The target is a LytR/AlgR family response regulator transcription factor from Pseudomonas.

Target sequence: MRQTFQGIPVEQITHFVAEDKYVIAYYADGFLLLRDTIRELETEFSDEFIRTHRKALVRRSLISMFKRRPDDTQAGEVLLLGTENWIPVSRSHSAQIKSAMGA

Starting nanobody binder, numbered sequentially along the chain: QVQLVESGGGLVQAGGSLRLSCAASGSFSSRNIMGWYRQAPGKERELVAAIASSGSTDYADSVKGRFTISRDNAKNTVYLQMNSLKPEDTAVYYCNFKELPPYYADFDSPDYWGKGTPVTVSS

Nothing here is measured in a laboratory: every structure and every effect is a computational prediction.

Q: Trial 1 combines A52D in the binder's CDR2 loop with L100I in CDR3. How does the variant compare with the starting sequence?

A: Predicted affinity falls sharply, and neither mutation is kept. Originally, A52 lies against target F31 and L33, and L100 against target I24 and F31. The variant cannot be placed reliably, so its contacts are unknown. Burying a charged aspartate on this hydrophobic patch is a plausible cause, but the two mutations are not tested separately.

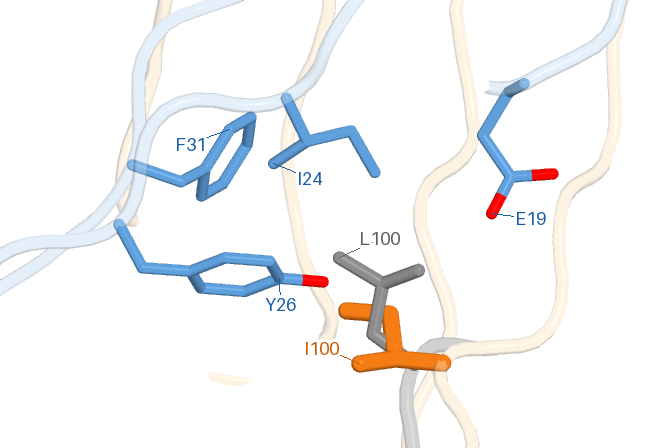
L100I is shown near target I24, Y26 and F31, with the old side chain gray, the new one orange and target residues blue. The close-ups each come from a single predicted structure, whose polar contacts are dashed; a bond that most other predictions lack is treated as absent in the text.

Q: What happens in trial 2, with Y59D in CDR2 and K98N and D106R in CDR3?

A: Predicted binding is about the same, so the parent sequence, the best design so far, stays. Binder position 59 still hydrogen-bonds to target R35 through its backbone, which needs no particular side chain. The salt bridges from K98 to target E19 and from D106 to target R69 disappear, while binder D111 gains one with target K21. The lost pairs may contribute little, or the new one may compensate.

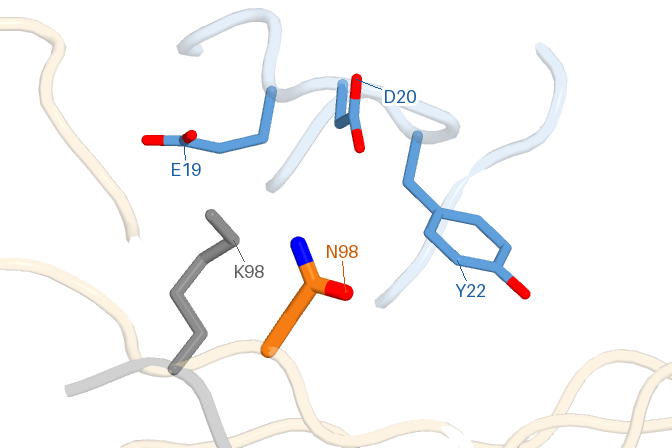
K98N is shown with target E19, D20 and Y22.

Q: Trial 3 makes S56I in CDR2. What is the effect?

A: It is computed to be strongly unfavorable and is dropped. S56 hydrogen-bonds to target Q6 and the backbone of target L33, and rests against target L32. Isoleucine is bulkier and has no hydroxyl for those bonds, which may be why no dependable binding arrangement emerges.

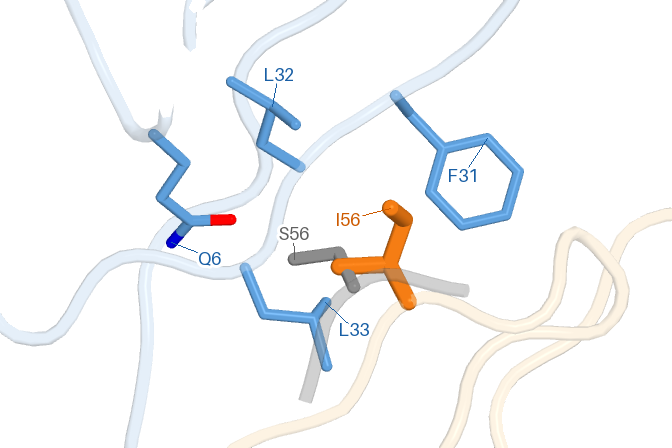
S56I is shown beside target Q6, L32 and L33.

Q: How does trial 4 fare, pairing D58S in CDR2 with F107E in CDR3?

A: The modelled interface deteriorates severely, and the parent sequence stands. In the parent, D58 forms a salt bridge with target R35, and F107 nestles among target V17, H53, K55, A56 and P88. The variant's placement is too uncertain to read. Removing the charge pair, putting a carboxylate in a largely nonpolar site, or both could be responsible.

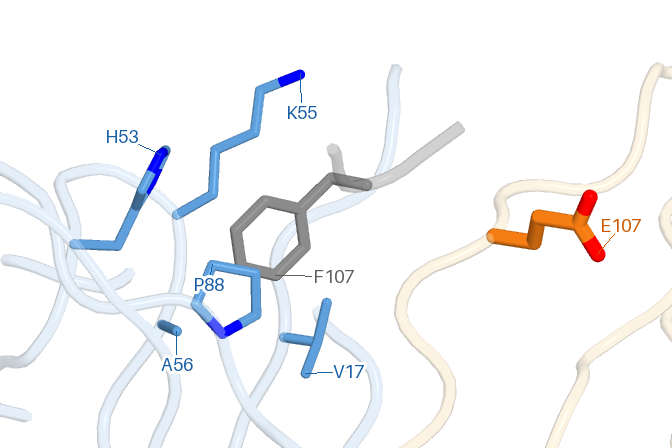
F107E is overlaid on the parent's pose, among target V17, H53, K55, A56 and P88.

Q: Trial 5 introduces S109N in CDR3. What follows?

A: Predicted affinity is essentially unchanged, and serine stays. S109 only grazes target E19, and asparagine finds no lasting partner, so there seems to be little to lose or gain in this polar swap.

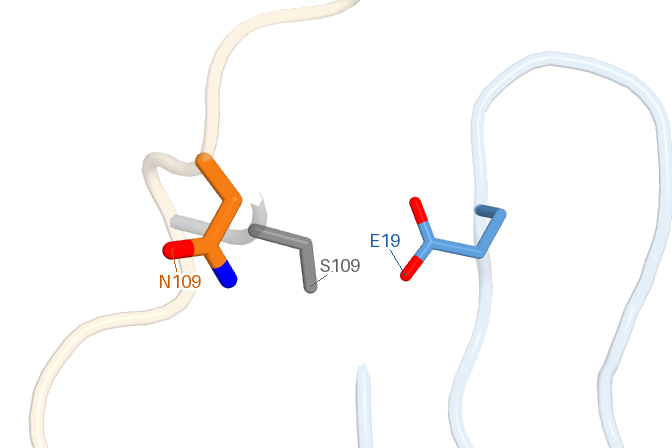
S109N is shown next to target E19.

Q: What does S54T, in CDR2, do in trial 6?

A: The variant is predicted to bind more tightly and becomes the parent sequence. Threonine preserves serine's hydrogen bond to the backbone of target F31 and also packs against that residue. Its extra methyl group probably adds nonpolar contact while the hydroxyl keeps its job, outweighing a lost contact between binder Y104 and target P88.

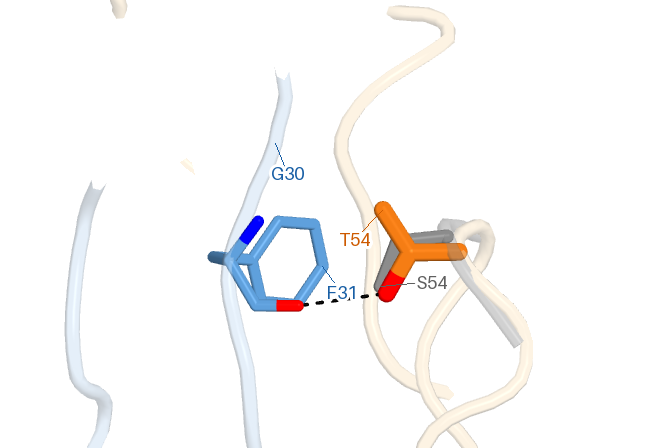
S54T is shown with target G30 and F31.

Q: Trial 7 places R31I in CDR1. How does it compare with the new parent?

A: This mutation is expected to hurt and is not kept. Binder R31 lies across target Y26 and F31, whereas isoleucine reaches only F31. The long arginine side chain seems useful for reaching the tyrosine.

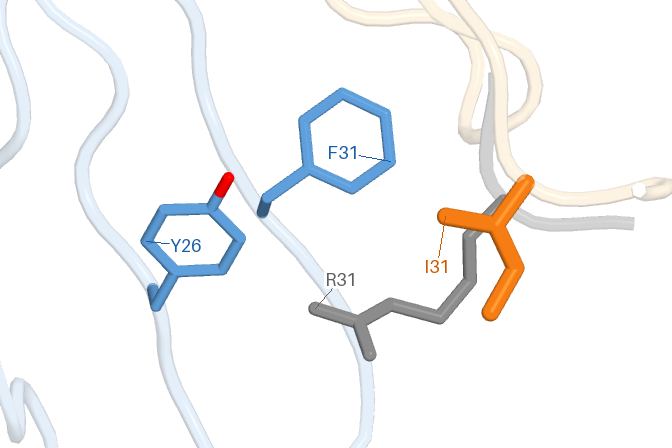
R31I is shown against target Y26 and F31.

Q: Trial 8 repeats S56I, now with T54 nearby in CDR2. What is the result?

A: Predicted affinity again drops steeply, so S56 remains. As before, the variant has no trustworthy position on the target. The added packing at T54 apparently cannot replace the serine's bonds to target Q6 and L33.

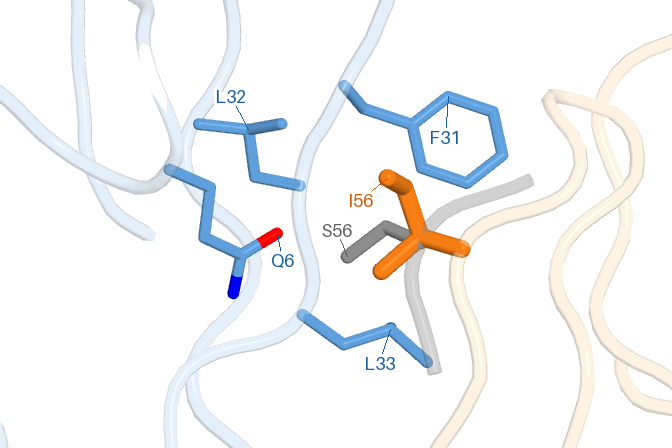
S56I is shown near target Q6, F31, L32 and L33.

Q: In trial 9, CDR2 receives A52V alone. How does the design respond?

A: The change is computed to be highly unfavorable and is discarded. Valine touches target F31 and L33 just as alanine does, but binder I33 loses contact with target F31. That modest difference hardly explains so large an effect. One inference is that the space fits only a small side chain, and valine wedges the surfaces apart.

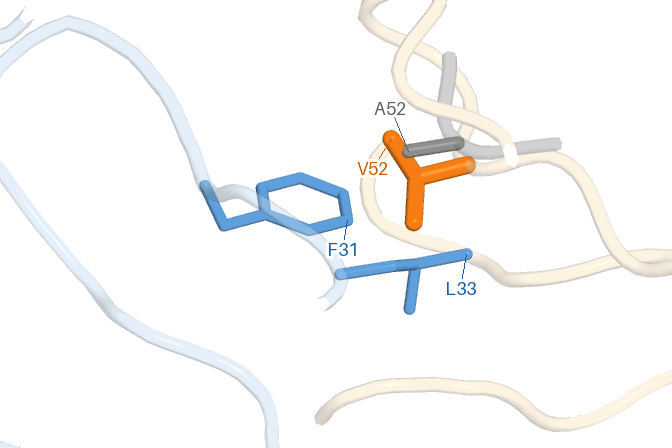
A52V is shown facing target F31 and L33.

Q: Trial 10 brings together S56P and T57A in CDR2 and Y104S in CDR3. What comes of them?

A: The variant is predicted to bind far more weakly, and all three are dropped. Proline lacks the hydrogen bonds of S56 and merely brushes the target strand, while A57 gives up a faint contact with target L33. S104 loses the tyrosine's packing against target Y26. The earlier S56 trials make proline a suspect, though the blame cannot be divided.

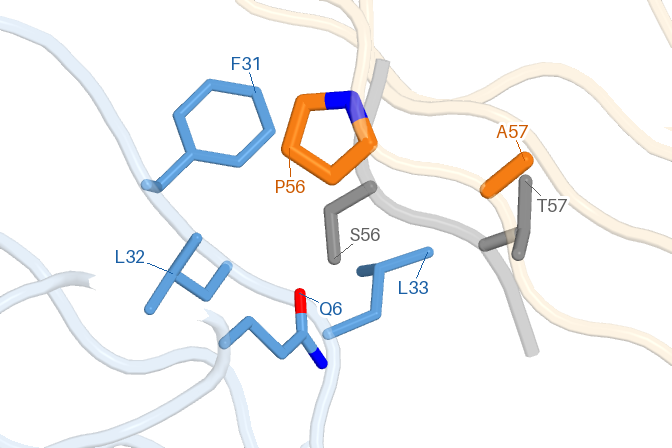
S56P and T57A are shown along target Q6, F31, L32 and L33.

Q: What is the outcome of trial 11, with I51T in CDR2 and L100V and F107L in CDR3?

A: The modelled interface deteriorates, leaving the parent sequence in place. Binder position 51 hardly engages the target either way. V100 holds target Y26 and F31 but loses I24, and L107 holds target V17, H53 and P88 but loses K55 and A56. Shrinking two hydrophobic side chains together may loosen the fit, but no single mutation is isolated.

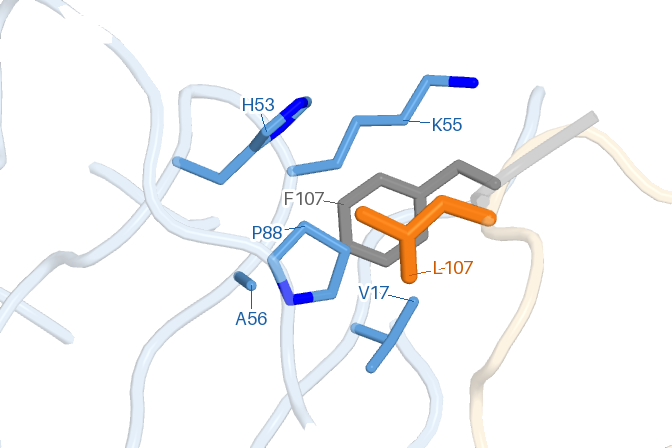
F107L is shown amid target V17, H53, K55, A56 and P88.

Q: Trial 12 pairs I33V in CDR1 with A105R in CDR3. How do they fare?

A: Predicted affinity rises, and both enter the parent sequence. Binder V33 retains target Y22, F31 and L33, losing only I24. A105 skims target E77, W86 and P88, whereas R105 sits near target R69, a like charge that would not explain a gain. The benefit may be indirect: binder Y104 gains packing with target V17 and a hydrogen bond to target E19, and binder D106 pairs with target R69.

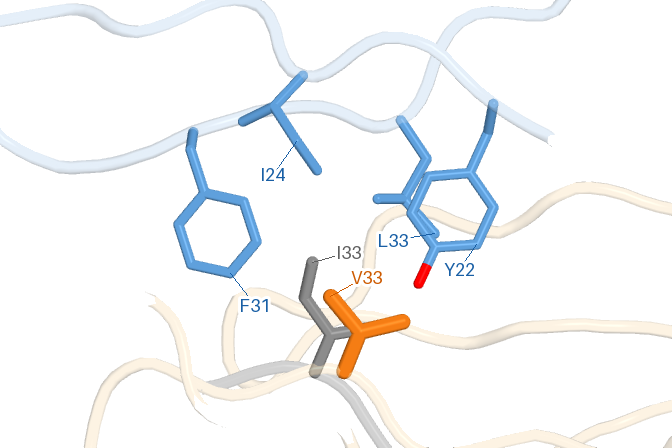
I33V is shown with target Y22, I24, F31 and L33.

Q: Trial 13 makes Y103T, F107L and P110T, all in CDR3. What happens?

A: Together they are expected to help, and all are carried forward. T103 gives up a marginal contact with target W86, and position 110 has no stable contact before or after. L107 packs against target V17, H53 and P88, and its backbone now hydrogen-bonds to target K55. Binder Y104 trades its contact with target V17 and its hydrogen bonds to E19 and Y26 for packing against target H15 and N85, while binder R31 gains a hydrogen bond to target Y26. The loop may be resettling. Since F107L also appears in unfavorable trial 11, the accompanying residues seem to matter.

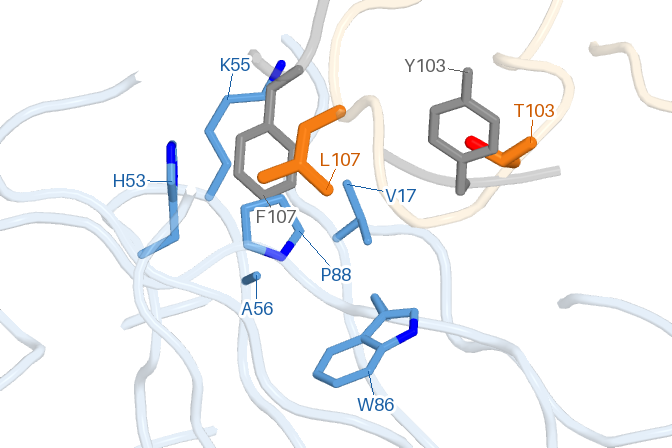
F107L and Y103T are shown with target V17, H53, K55, W86 and P88.

Q: What does trial 14 show for R105I in CDR3?

A: The mutation is computed to be unfavorable, so arginine stays. In the current parent, R105 lies against target E77 and W86, with a salt bridge to E77 and a backbone-to-backbone hydrogen bond with W86. Isoleucine makes only glancing contacts. Arginine's interactions appear to outweigh its closeness to the positively charged target K67.

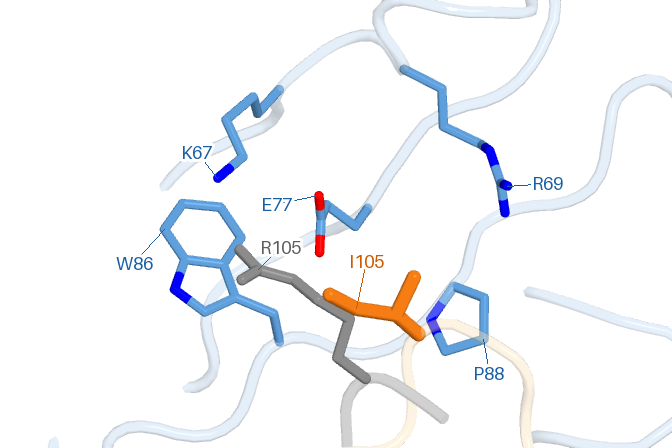
R105I is shown near target K67, R69, E77 and W86.

Q: Trial 15 combines R31Y in CDR1 with T54D in CDR2. What is their effect?

A: Predicted affinity plunges, and neither is kept. Binder Y31 rests on target F31 but lacks arginine's hydrogen bond to target Y26. D54 loses both threonine's packing and its bond to the backbone of target F31. Unlike a hydroxyl, a carboxylate cannot donate a hydrogen bond, which may account for part of the loss.

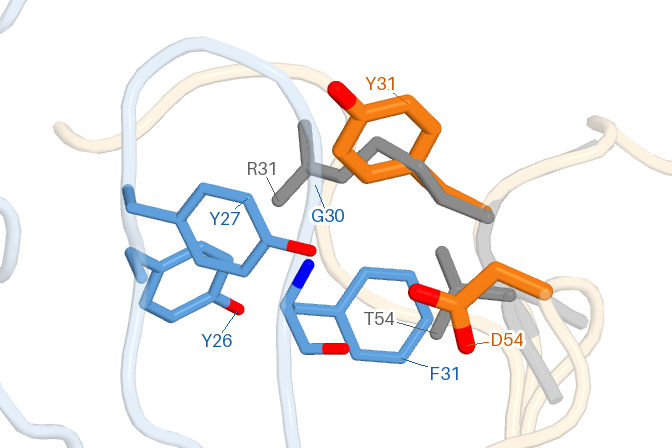
R31Y and T54D are shown beside target Y26, Y27, G30 and F31.

Q: How does trial 16 turn out, with R31K and N32M in CDR1 and T57Y in CDR2?

A: Much weaker binding is predicted, and the parent sequence is retained. Lysine keeps the positive charge but exchanges the hydrogen bond to target Y26 for packing against target F31. Binder positions 32 and 57 remain peripheral, while binder A50 loses target Y22 and binder Y104 loses target H15. Every replacement tried at R31 loses target Y26, though that alone may not explain a drop this large.

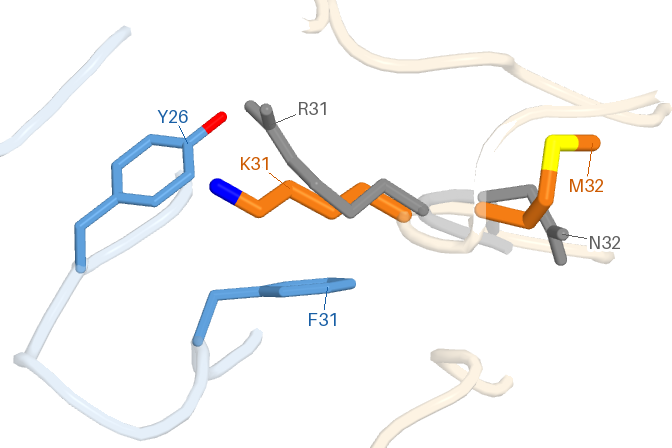
R31K and N32M are shown with target Y26 and F31.

Q: Trial 17 tests S56R in CDR2. What results?

A: It is expected to hurt badly and is rejected. Arginine still touches target L32 and bonds to the backbone of target Q6, but the bond to the backbone of target L33 is gone. Binder V33 and A50 also lose target Y22, and binder R31 loses its bond to target Y26, suggesting that the bulky side chain displaces the wider interface.

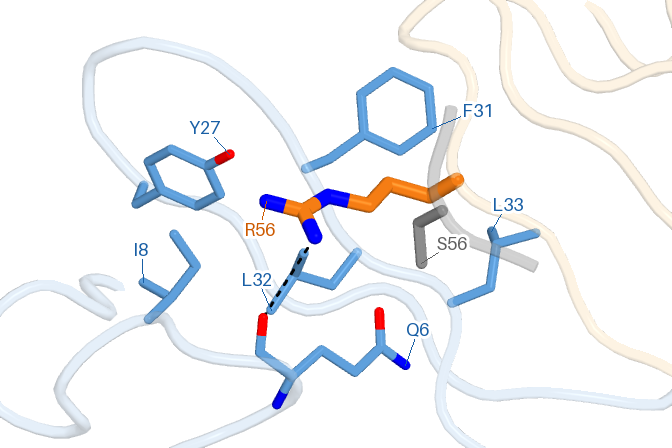
S56R is shown among target Q6, I8, Y27, L32 and L33.

Q: Trial 18 makes A50V, I51K and S56N, all in CDR2. How does this variant compare?

A: The modelled interface deteriorates greatly, and none is adopted. V50 keeps target Y22 and adds L33, but binder V33 loses target Y22, and K51 has no persistent contact. N56 preserves a hydrogen bond to target Q6 but not the one to the backbone of target L33. Although the mutations are confounded, this fits the idea that serine's bond to that backbone matters.

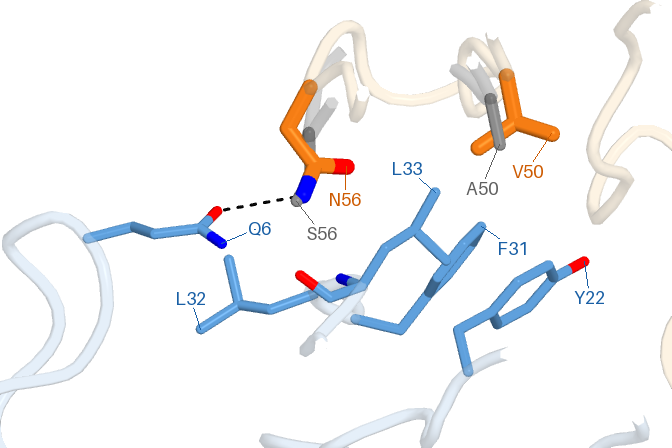
S56N and A50V are shown with target Q6, Y22, L32 and L33.

The best design overall comes from trial 13 and carries I33V, S54T, Y103T, A105R, F107L and P110T. It is predicted to bind far more tightly than the starting sequence, with a confidently modelled interface.

Final sequence: QVQLVESGGGLVQAGGSLRLSCAASGSFSSRNVMGWYRQAPGKERELVAAIASTGSTDYADSVKGRFTISRDNAKNTVYLQMNSLKPEDTAVYYCNFKELPPTYRDLDSTDYWGKGTPVTVSS

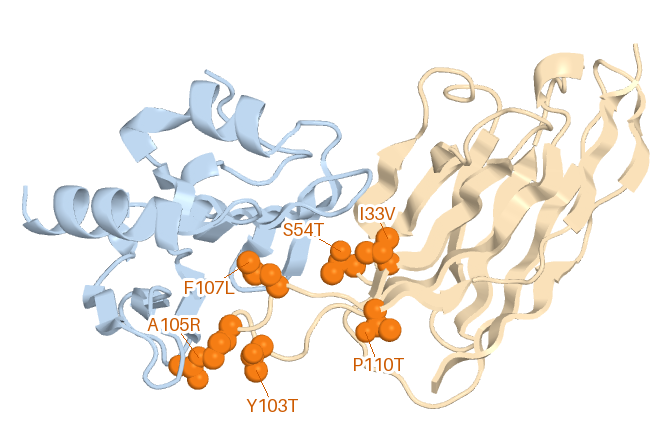
The final complex is shown with the target pale blue, the binder pale orange and side chains that differ from the start as orange spheres.

The predictions favor a binder that fits closely against the target strand from F31 to L33. That means small hydroxyl-bearing residues bonding to its backbone, serine at binder position 56 and threonine at 54, with alanine at 52. Binder V33, A50 and L100 cover the adjoining hydrophobic surface, and R31 reaches target Y26.

In CDR3, they favor a hydrophobic residue at 107 against target V17, H53 and P88, and arginine at 105 against target E77 and W86, with the Y104 ring lying on target Y26. Binder D58 and D61 complement target R35, although their individual worth is untested, while the salt bridge from K98 to target E19 appears dispensable in at least one combination.

The predictions argue most clearly against replacing S56, enlarging A52, or exchanging R31 or R105 for isoleucine. Acidic residues at binder positions 52, 54 and 107 also look risky, though each appears only alongside another mutation.